# Mutating a minibinder against a pyridoxamine 5'-phosphate oxidase domain protein

The target, a pyridoxamine 5'-phosphate oxidase N-terminal domain-containing protein from Alphaproteobacteria: MVDHITSIDALRSIYGDPAVASIDKQLDELDFHCRTFIENSPFMVLGTVGDVSPKGDHPGFVKVLNGKTLGIPDRKGNNRLDSLKNVIVDSRVALIFFIPGINETLRVNGHGKISTDPKILKIMHANGTLPLSALIVHVEEAYLHCAKAILRSKLWNRESQYDRENLSPGATIISDHSKKDSDEYTEYYQNAMEKMLEDEGHK

The starting 78-residue minibinder: MKSKKWKDYPQAVRILAKASDPADGTAPTEEQLEAAKEIYEDQLENPEGMSEEDIEAIKFVLENAEELMKAKVEYFNQ

Folding the sequences together gives this model.
Amino acid sequence: MVDHITSIDALRSIYGDPAVASIDKQLDELDFHCRTFIENSPFMVLGTVGDVSPKGDHPGFVKVLNGKTLGIPDRKGNNRLDSLKNVIVDSRVALIFFIPGINETLRVNGHGKISTDPKILKIMHANGTLPLSALIVHVEEAYLHCAKAILRSKLWNRESQYDRENLSPGATIISDHSKKDSDEYTEYYQNAMEKMLEDEGHK
Amino acid sequence: MKSKKWKDYPQAVRILAKASDPADGTAPTEEQLEAAKEIYEDQLENPEGMSEEDIEAIKFVLENAEELMKAKVEYFNQ
């Protein structure tokens, strides 16, 4: 016997039909509300097939090139390139944009292509550097996601800020996962992170 | 002839006119402005999938670049 749901029909029989308003609010392009949201967003999550990656920069770092096209800069980092490699294998991407203090989020889905077109890289120049490439997203769906998750979690509330001392330092966690001396790795990690932010002009 | 204020332009025009603006808040260079112009010219030559609103907004940005730049600078330097 199958011990999990394996068909859309079986899943639908539990949940029923989607609300009409949720379907009607889905766009097949970016309207000016979507573009305004993206222009004021300093943080988004890029979903690729099998993985997600946070992206953060100054508000508007993701460029709206037109209602069907976004550009996401990829700046020099640790060169793992997990998201970009995933896009080469399967170009489907899913984006979610956040604006701190705003409880709604914006979701944008489509397909990505990796570009090194000098014109595109030039309009993404920031903090004295050009990105090495840009992920060009061809938009297929866009919709505002309701505030429920952020309201329930109180994500933007001051009282929700976690006391950092109740969680191990990031370098310690990474050291434990990689089985390295935590004191040595802590200094390396902190220096590397600070240097990266200085090189990008965020410090 | 009275110049328009930044907020008097349609939102689609204003957002596209800012495409060359660096996210770090610095002013765009001439090279960045030219790159944005070339991107929009390429889009008009290959407008597949673009809405009429975007096509018209791009044409407006290209034809009124100096006016839009002046209005933008006046507004954001306040």
């Amino acid at each position: 016997m199958v011990d999990h749901i394996t068909s859309i029909d079986a899943l639908r029989s539990i949940y029923g039909d989607p609300a009409v308003a949720s379907i009607d609010k889905q766009l097949d392009e970016l309207d000016f509300h979507c573009r305004t949201f993206i222009e004021n967003s300093p943080f988004m999550v890029l979903g690729t097939v099998g993985d997600v990656s946070p992206k953060g920069d100054h508000p508007g770092f993701v460029k709206v090139l037109n209602g069907k096209t976004l550009g996401i800069p990829d700046r020099k980092g640790n060169n793992r390139l997990d998201s970009l490699k995933n896009v080469i294998v399967d170009s489907r991407v899913a984006l979610i944009f956040f604006i701190p203090g705003i409880n709604e989020t914006l979701r944008v889905n489509g397909h990505g292509k990796i570009s090194t077109d000098p014109k595109i890289l030039k309009i993404m120049h920031a903090n004295g550097t050009l990105p090495l490439s840009a992920l060009i997203v061809h938009v297929e769906e866009a919709y505002l996601h309701c505030a429920k998750a952020i309201l329930r979690s109180k994500l933007w509330n001051r009282e929700s800020q976690y006391d950092r001392e109740n969680l191990s330092p990031g370098a310690t966690i990474i050291s434990d996962h990689s089985k390295k001396d935590s004191d040595e790795y802590t200094e390396y990690y902190q220096n590397a992170m600070e240097k990266m932010l200085e090189d990008e002009g965020h410090k | 002839m009275k110049s328009k204020k930044w907020k008097d332009y349609p939102q689609a025009v204003r957002i596209l006119a800012k495409a060359s603006d660096p996210a770090d808040g610095t002013a765009p260079t001439e090279e960045q402005l030219e790159a944005a112009k070339e991107i929009y010219e390429d889009q008009l030559e290959n407008p597949e999938g673009m809405s009429e609103e975007d096509i018209e907004a791009i044409k407006f940005v290209l034809e009124n670049a100096e006016e839009l730049m002046k209005a933008k600078v006046e507004y954001f330097n306040q």

The target site comprised a helical face carrying F32, R35, T36 and E39, a strand from K63 to N66, a helix bearing K119, K122 and I123, and neighboring loops. All structures and binding effects here are computed rather than measured, so they may be mistaken. Each trial modified the incumbent, the best design so far, and was compared with it.

## 1. E31Y

E31Y ranked far worse and was dropped. In binder helix 2, E31 had only grazed target K122, and the variant could not be placed reliably. Losing an acid near a lysine may have mattered, but so faint a contact explains little.

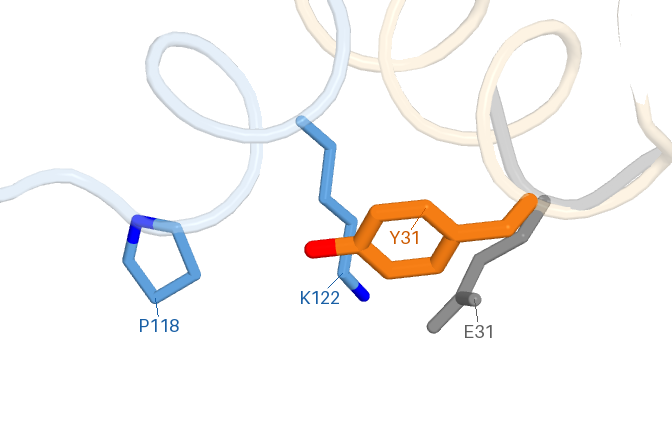
E31Y overlaid on the earlier pose near target P118 and K122, with the old side chain gray, the new one orange and target residues blue. These views use one predicted model apiece and draw its polar contacts as dashes; only those that persist from model to model count as bonds in the text.

## 2. A36S, Q43V, D54T

Combining A36S, Q43V and D54T left the design far behind in the prediction, without a dependable pose. In helix 2, A36 had brushed target I123, while Q43 hydrogen-bonded to target N66 and the L65 backbone. D54, in helix 3, formed a salt bridge with target R35 and a hydrogen bond to the G67 backbone. Valine cannot make side-chain hydrogen bonds and threonine has no charge, so either loss was a plausible cause.

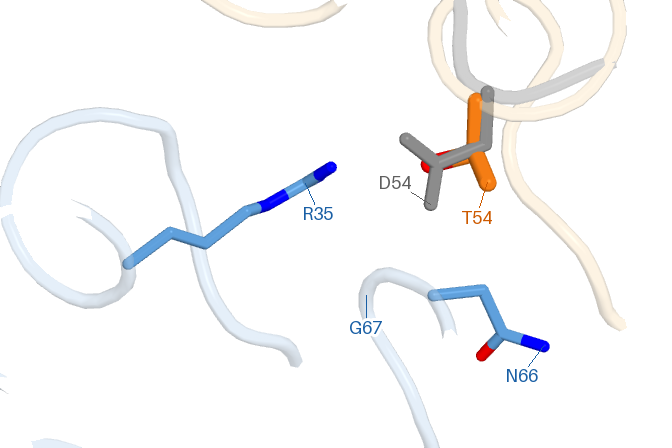
D54T overlaid on the earlier pose, with target R35, N66 and G67.

## 3. K72L

K72L ranked about level, and the incumbent stayed. Neither residue at this helix 3 position kept contact with the target. Elsewhere, binder K18 lost its salt bridge to target E39, at no evident cost.

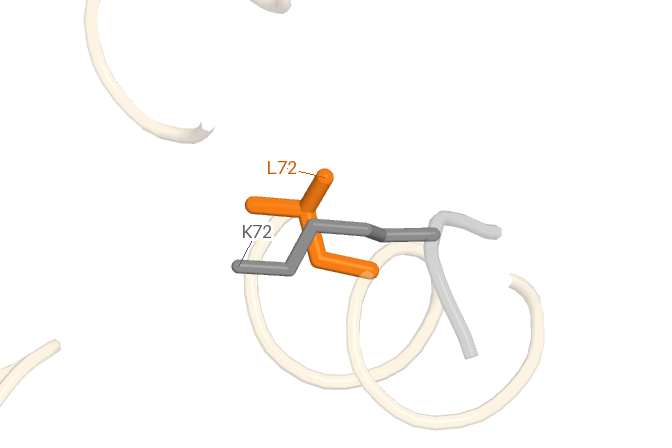
K72L, with the old binder overlaid on the new pose and no target residue close enough to draw.

## 4. I15Y

I15Y was predicted to bind more tightly and became the incumbent. Isoleucine in helix 1 had rested against target R35. Tyrosine kept that contact, extended to T36 and E39, and hydrogen-bonded to T36. A broad ring with a polar tip probably suited this face, covering the arginine's hydrocarbon stem while tolerating polar neighbors.

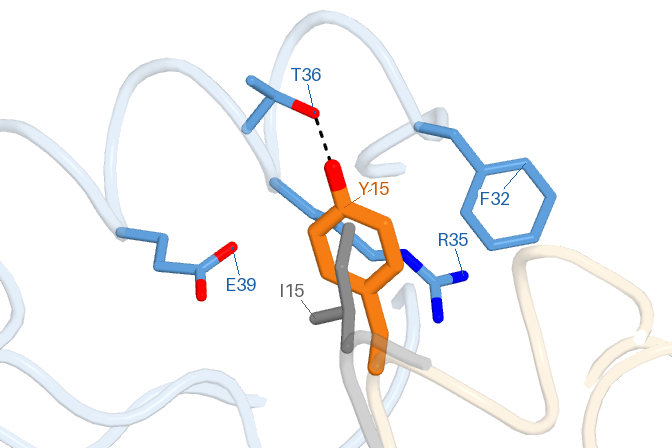
I15Y with target F32, R35, T36 and E39.

## 5. P22T

The prediction hardly moved with P22T, which was not kept. The loop proline had skimmed target K63 and H125, whereas threonine made no lasting contact. Binder A23 and D24 lost packing on target F61, H58 and A126, while K18 and Q43 gained some on target E39 and N66. These changes may have offset each other.

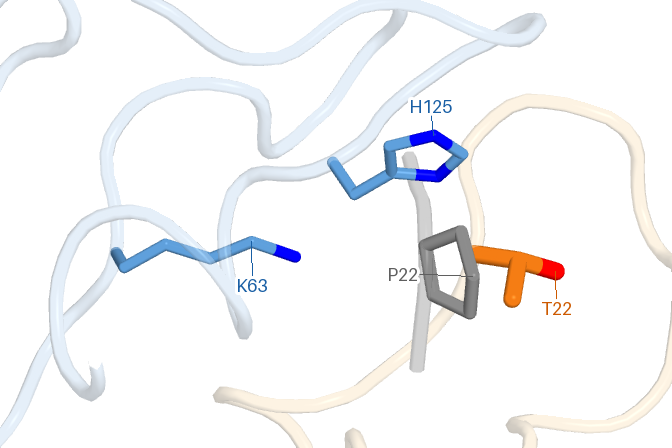
P22T with target K63 and H125.

## 6. Q32M, A35V, E53P

Q32M, A35V and E53P together ranked worse and were discarded. In helix 2, Q32 had touched target K122 and hydrogen-bonded to its backbone; methionine lay against H125 instead. V35 kept alanine's contacts with target K119 and K122, while P53 lost the glutamate's contact with target F32. Both valine and proline favor helices less than the residues they replaced, a possible cost, though no mutation was isolated.

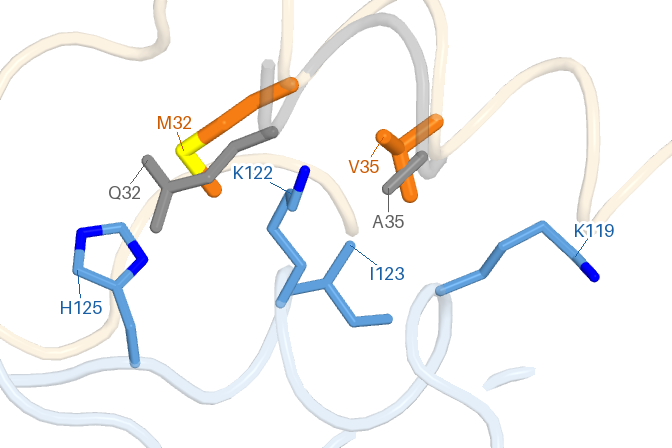
A35V and Q32M with target K119, K122, I123 and H125.

## 7. Q11F, Q32M, M50I

The variant with Q11F, Q32M and M50I came out ahead in the prediction, and all three were carried forward. In helix 1, F11 added target R35 to glutamine's contact with target F32. Binder M32 gave up the bond to target K122 and settled against I123 and H125. Loop residue I50 touched target N66, as methionine had.

More nonpolar packing may have helped, but the credit belonged to the set. Since Q32M also appeared in trial 6, its partners evidently made the difference.

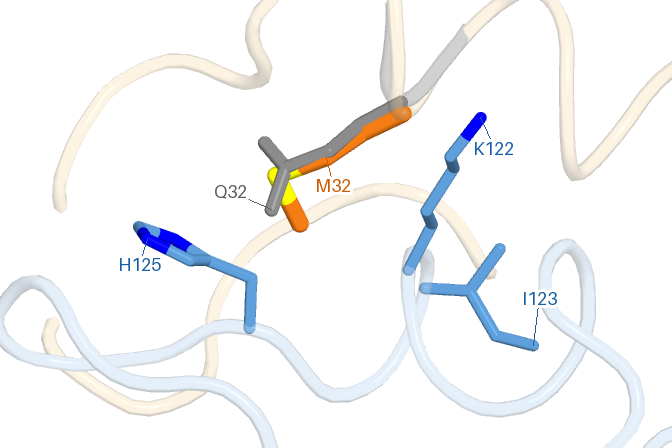
Q32M with target K122, I123 and H125.

## 8. P22A, E31T, E53D

With P22A, E31T and E53D, the design was much less likely to bind, by the model, and was rejected. A22 lost proline's faint touch on target H125, T31 sat more firmly against target K122 than glutamate had, and position 53 made no stable contact either way. The pose shifted, which these small changes did not explain. As in trial 1, replacing E31 accompanied a large drop.

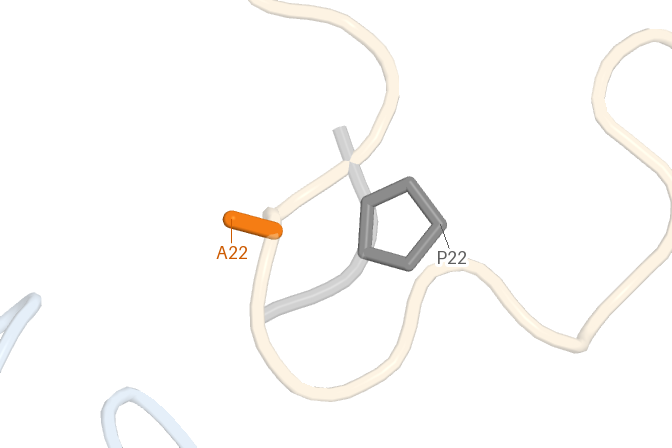
P22A, with the old binder overlaid on the new pose and no target residue near enough to draw.

## 9. Y15F, A35S, I50F

Y15F, A35S and I50F ranked far worse as a group, so the incumbent stood. Y15 by then lay against target R35, E39 and V64, binder A35 against target K119 and K122, and I50 against target N66. With no trustworthy new pose, the missing hydroxyl, the polar serine and the bulkier residue at 50 all remained suspects.

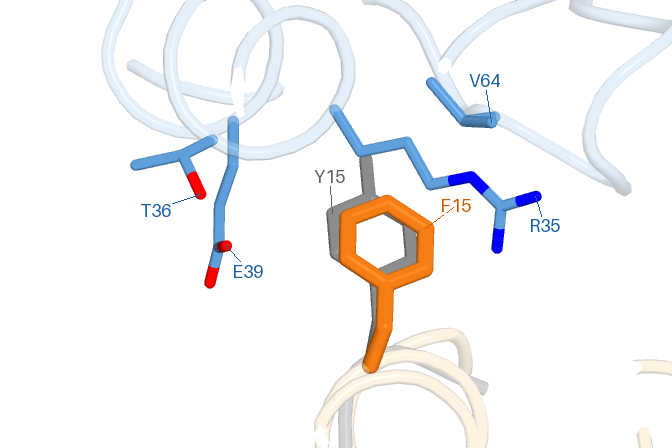
Y15F with target R35, T36, E39 and V64.

## 10. D21E

D21E neither gained nor lost appreciably in the prediction and was set aside. Both loop residues hydrogen-bonded to target K63 through the binder's backbone, which probably made side-chain length unimportant. Binder Q43 also regained its bond to the target L65 backbone.

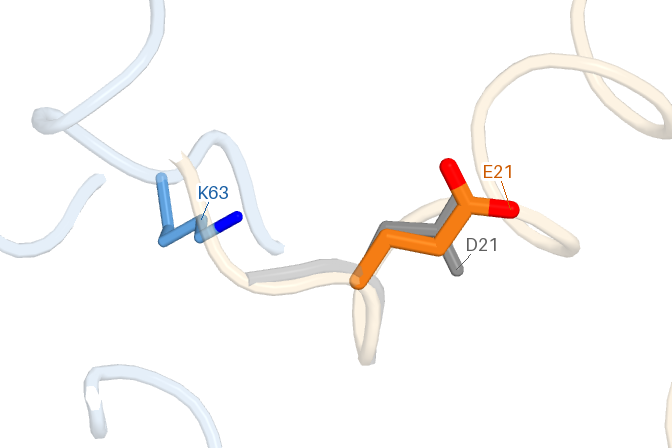
D21E with target K63.

## 11. D24Y

Predicted binding was weaker with D24Y, so aspartate stayed. In the loop, D24 had touched target H58 and A126 and hydrogen-bonded to the N127 backbone. Tyrosine contacted H58 and N127 and still formed a hydrogen bond, but no longer to that backbone. It also lost A126, and binder M32 lost target H125. The compact acid seemingly fitted better.

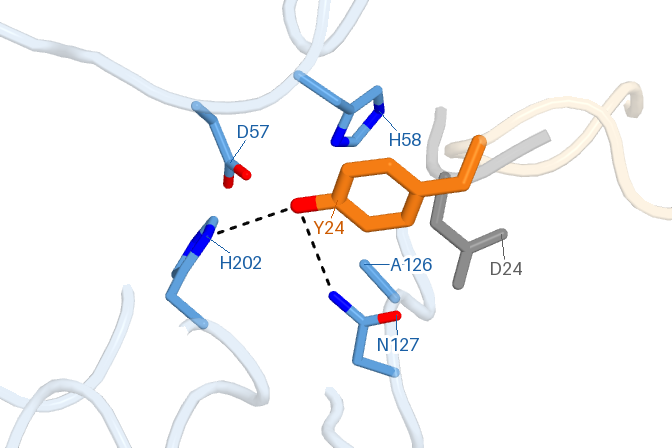
D24Y with target D57, H58, A126, N127 and H202.

## 12. Y15N, A35E, I39Y

The combination of Y15N, A35E and I39Y fell far behind in the prediction and was abandoned, its pose uncertain. Asparagine removed the ring covering target R35, E39 and V64. In helix 2, binder A35 had nestled against target K119 and K122, and I39 against K119, I120 and I123. Larger residues may have crowded that spot, even though glutamate complemented the lysines' charge. The individual effects could not be separated.

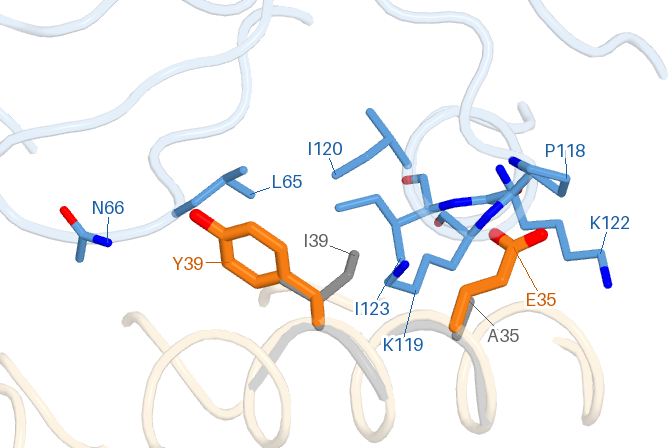
I39Y and A35E overlaid on the earlier pose, with target L65, N66, K119, I120, K122 and I123.

## 13. D54K

D54K alone ranked far worse, gave no reliable pose and was dropped. Aspartate had paired with target R35, touched N66 and hydrogen-bonded to the G67 backbone. Lysine might have relieved repulsion from target E29, but it put positive charge beside the arginine. Together with trial 2, this suggested that the acid was an anchor.

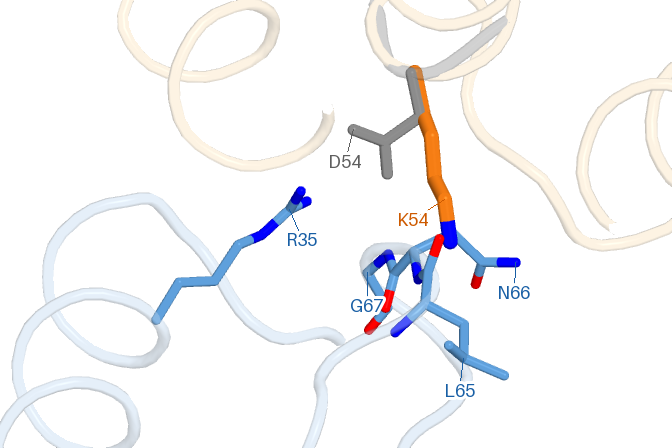
D54K overlaid on the earlier pose, with target R35, L65, N66 and G67.

## 14. A12K

The model rated A12K far less likely to bind, and it was not adopted. Alanine in helix 1 had made no persistent contact. Lysine brought a like charge close to target R35, and binder D54 lost its packing on target N66. Repulsion near the anchoring salt bridge was the likely cause.

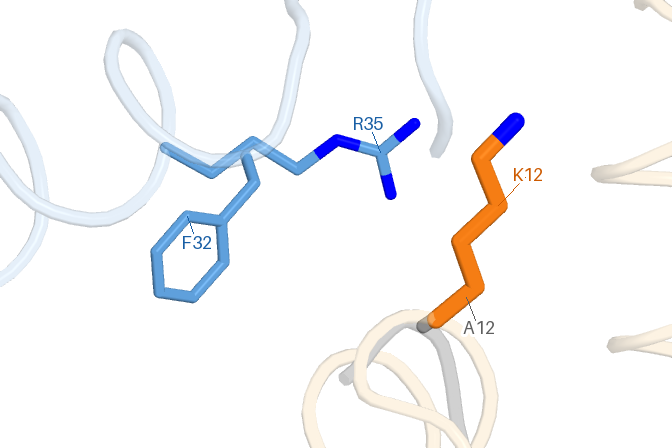
A12K with target F32 and R35.

## 15. F11K

F11K ranked about the same, leaving phenylalanine in place. Lysine still lay against target F32, presumably through its hydrocarbon stem, but lost the R35 contact. An aromatic ring thus seemed dispensable here, and positive charge was tolerated, unlike at position 12.

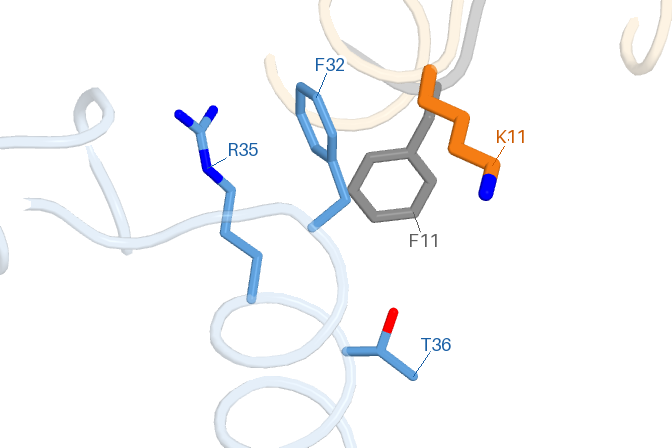
F11K with target F32, R35 and T36.

## 16. A19L

A19L was predicted to bind more tightly and took over as incumbent. In helix 1, alanine had scarcely reached target K63 and I123. Leucine packed against I123, and its backbone restored a hydrogen bond to K63 seen in the starting design. Binder D42 and Q43 gained contacts with target K119, L65 and N66, while E38 lost its packing on K119. The larger nonpolar side chain probably filled spare room.

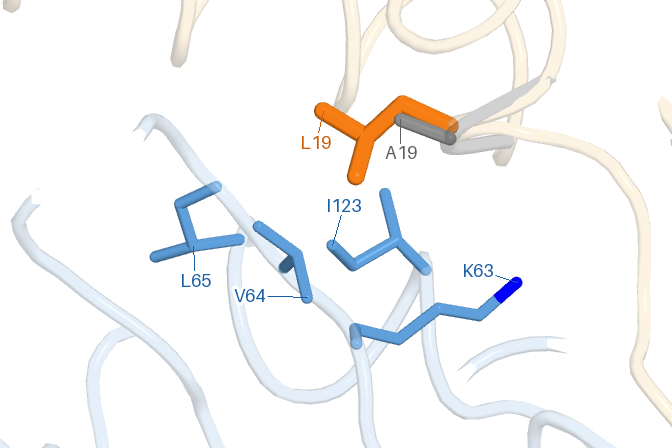
A19L with target K63, V64, L65 and I123.

## What this target wants

The best design carried Q11F, I15Y, A19L, Q32M and M50I. It ranked far better than the start, with a confidently predicted interface.

Its sequence: MKSKKWKDYPFAVRYLAKLSDPADGTAPTEEMLEAAKEIYEDQLENPEGISEEDIEAIKFVLENAEELMKAKVEYFNQ

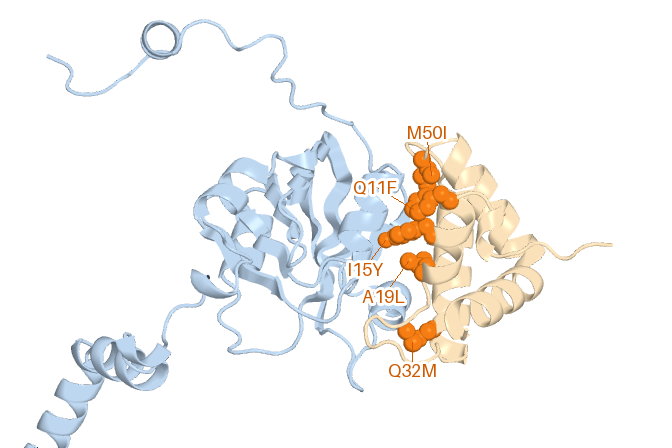
The final complex, with the target pale blue, the binder pale orange and side chains that differ from the start as orange spheres.

The predictions favored tyrosine at binder position 15, across target R35 and E39, and leucine at 19, against target I123. Binder M32 and I39 completed the nonpolar packing around I123, and A35 appeared best left small, though evidence for these came from combined mutations.

Among polar residues, they favored aspartate at 54 for target R35, aspartate at 24 for the target N127 backbone, and glutamate at 31 near target K122. Binder Q43 bonded to the target strand, while K18 and D42 paired with target E39 and K119, although none was tested alone.

Binder positions 11, 21 and 72 tolerated the substitutions tried. The predictions argued against lysine at 12 or 54, close to target R35, and against tyrosine at 24 or 31.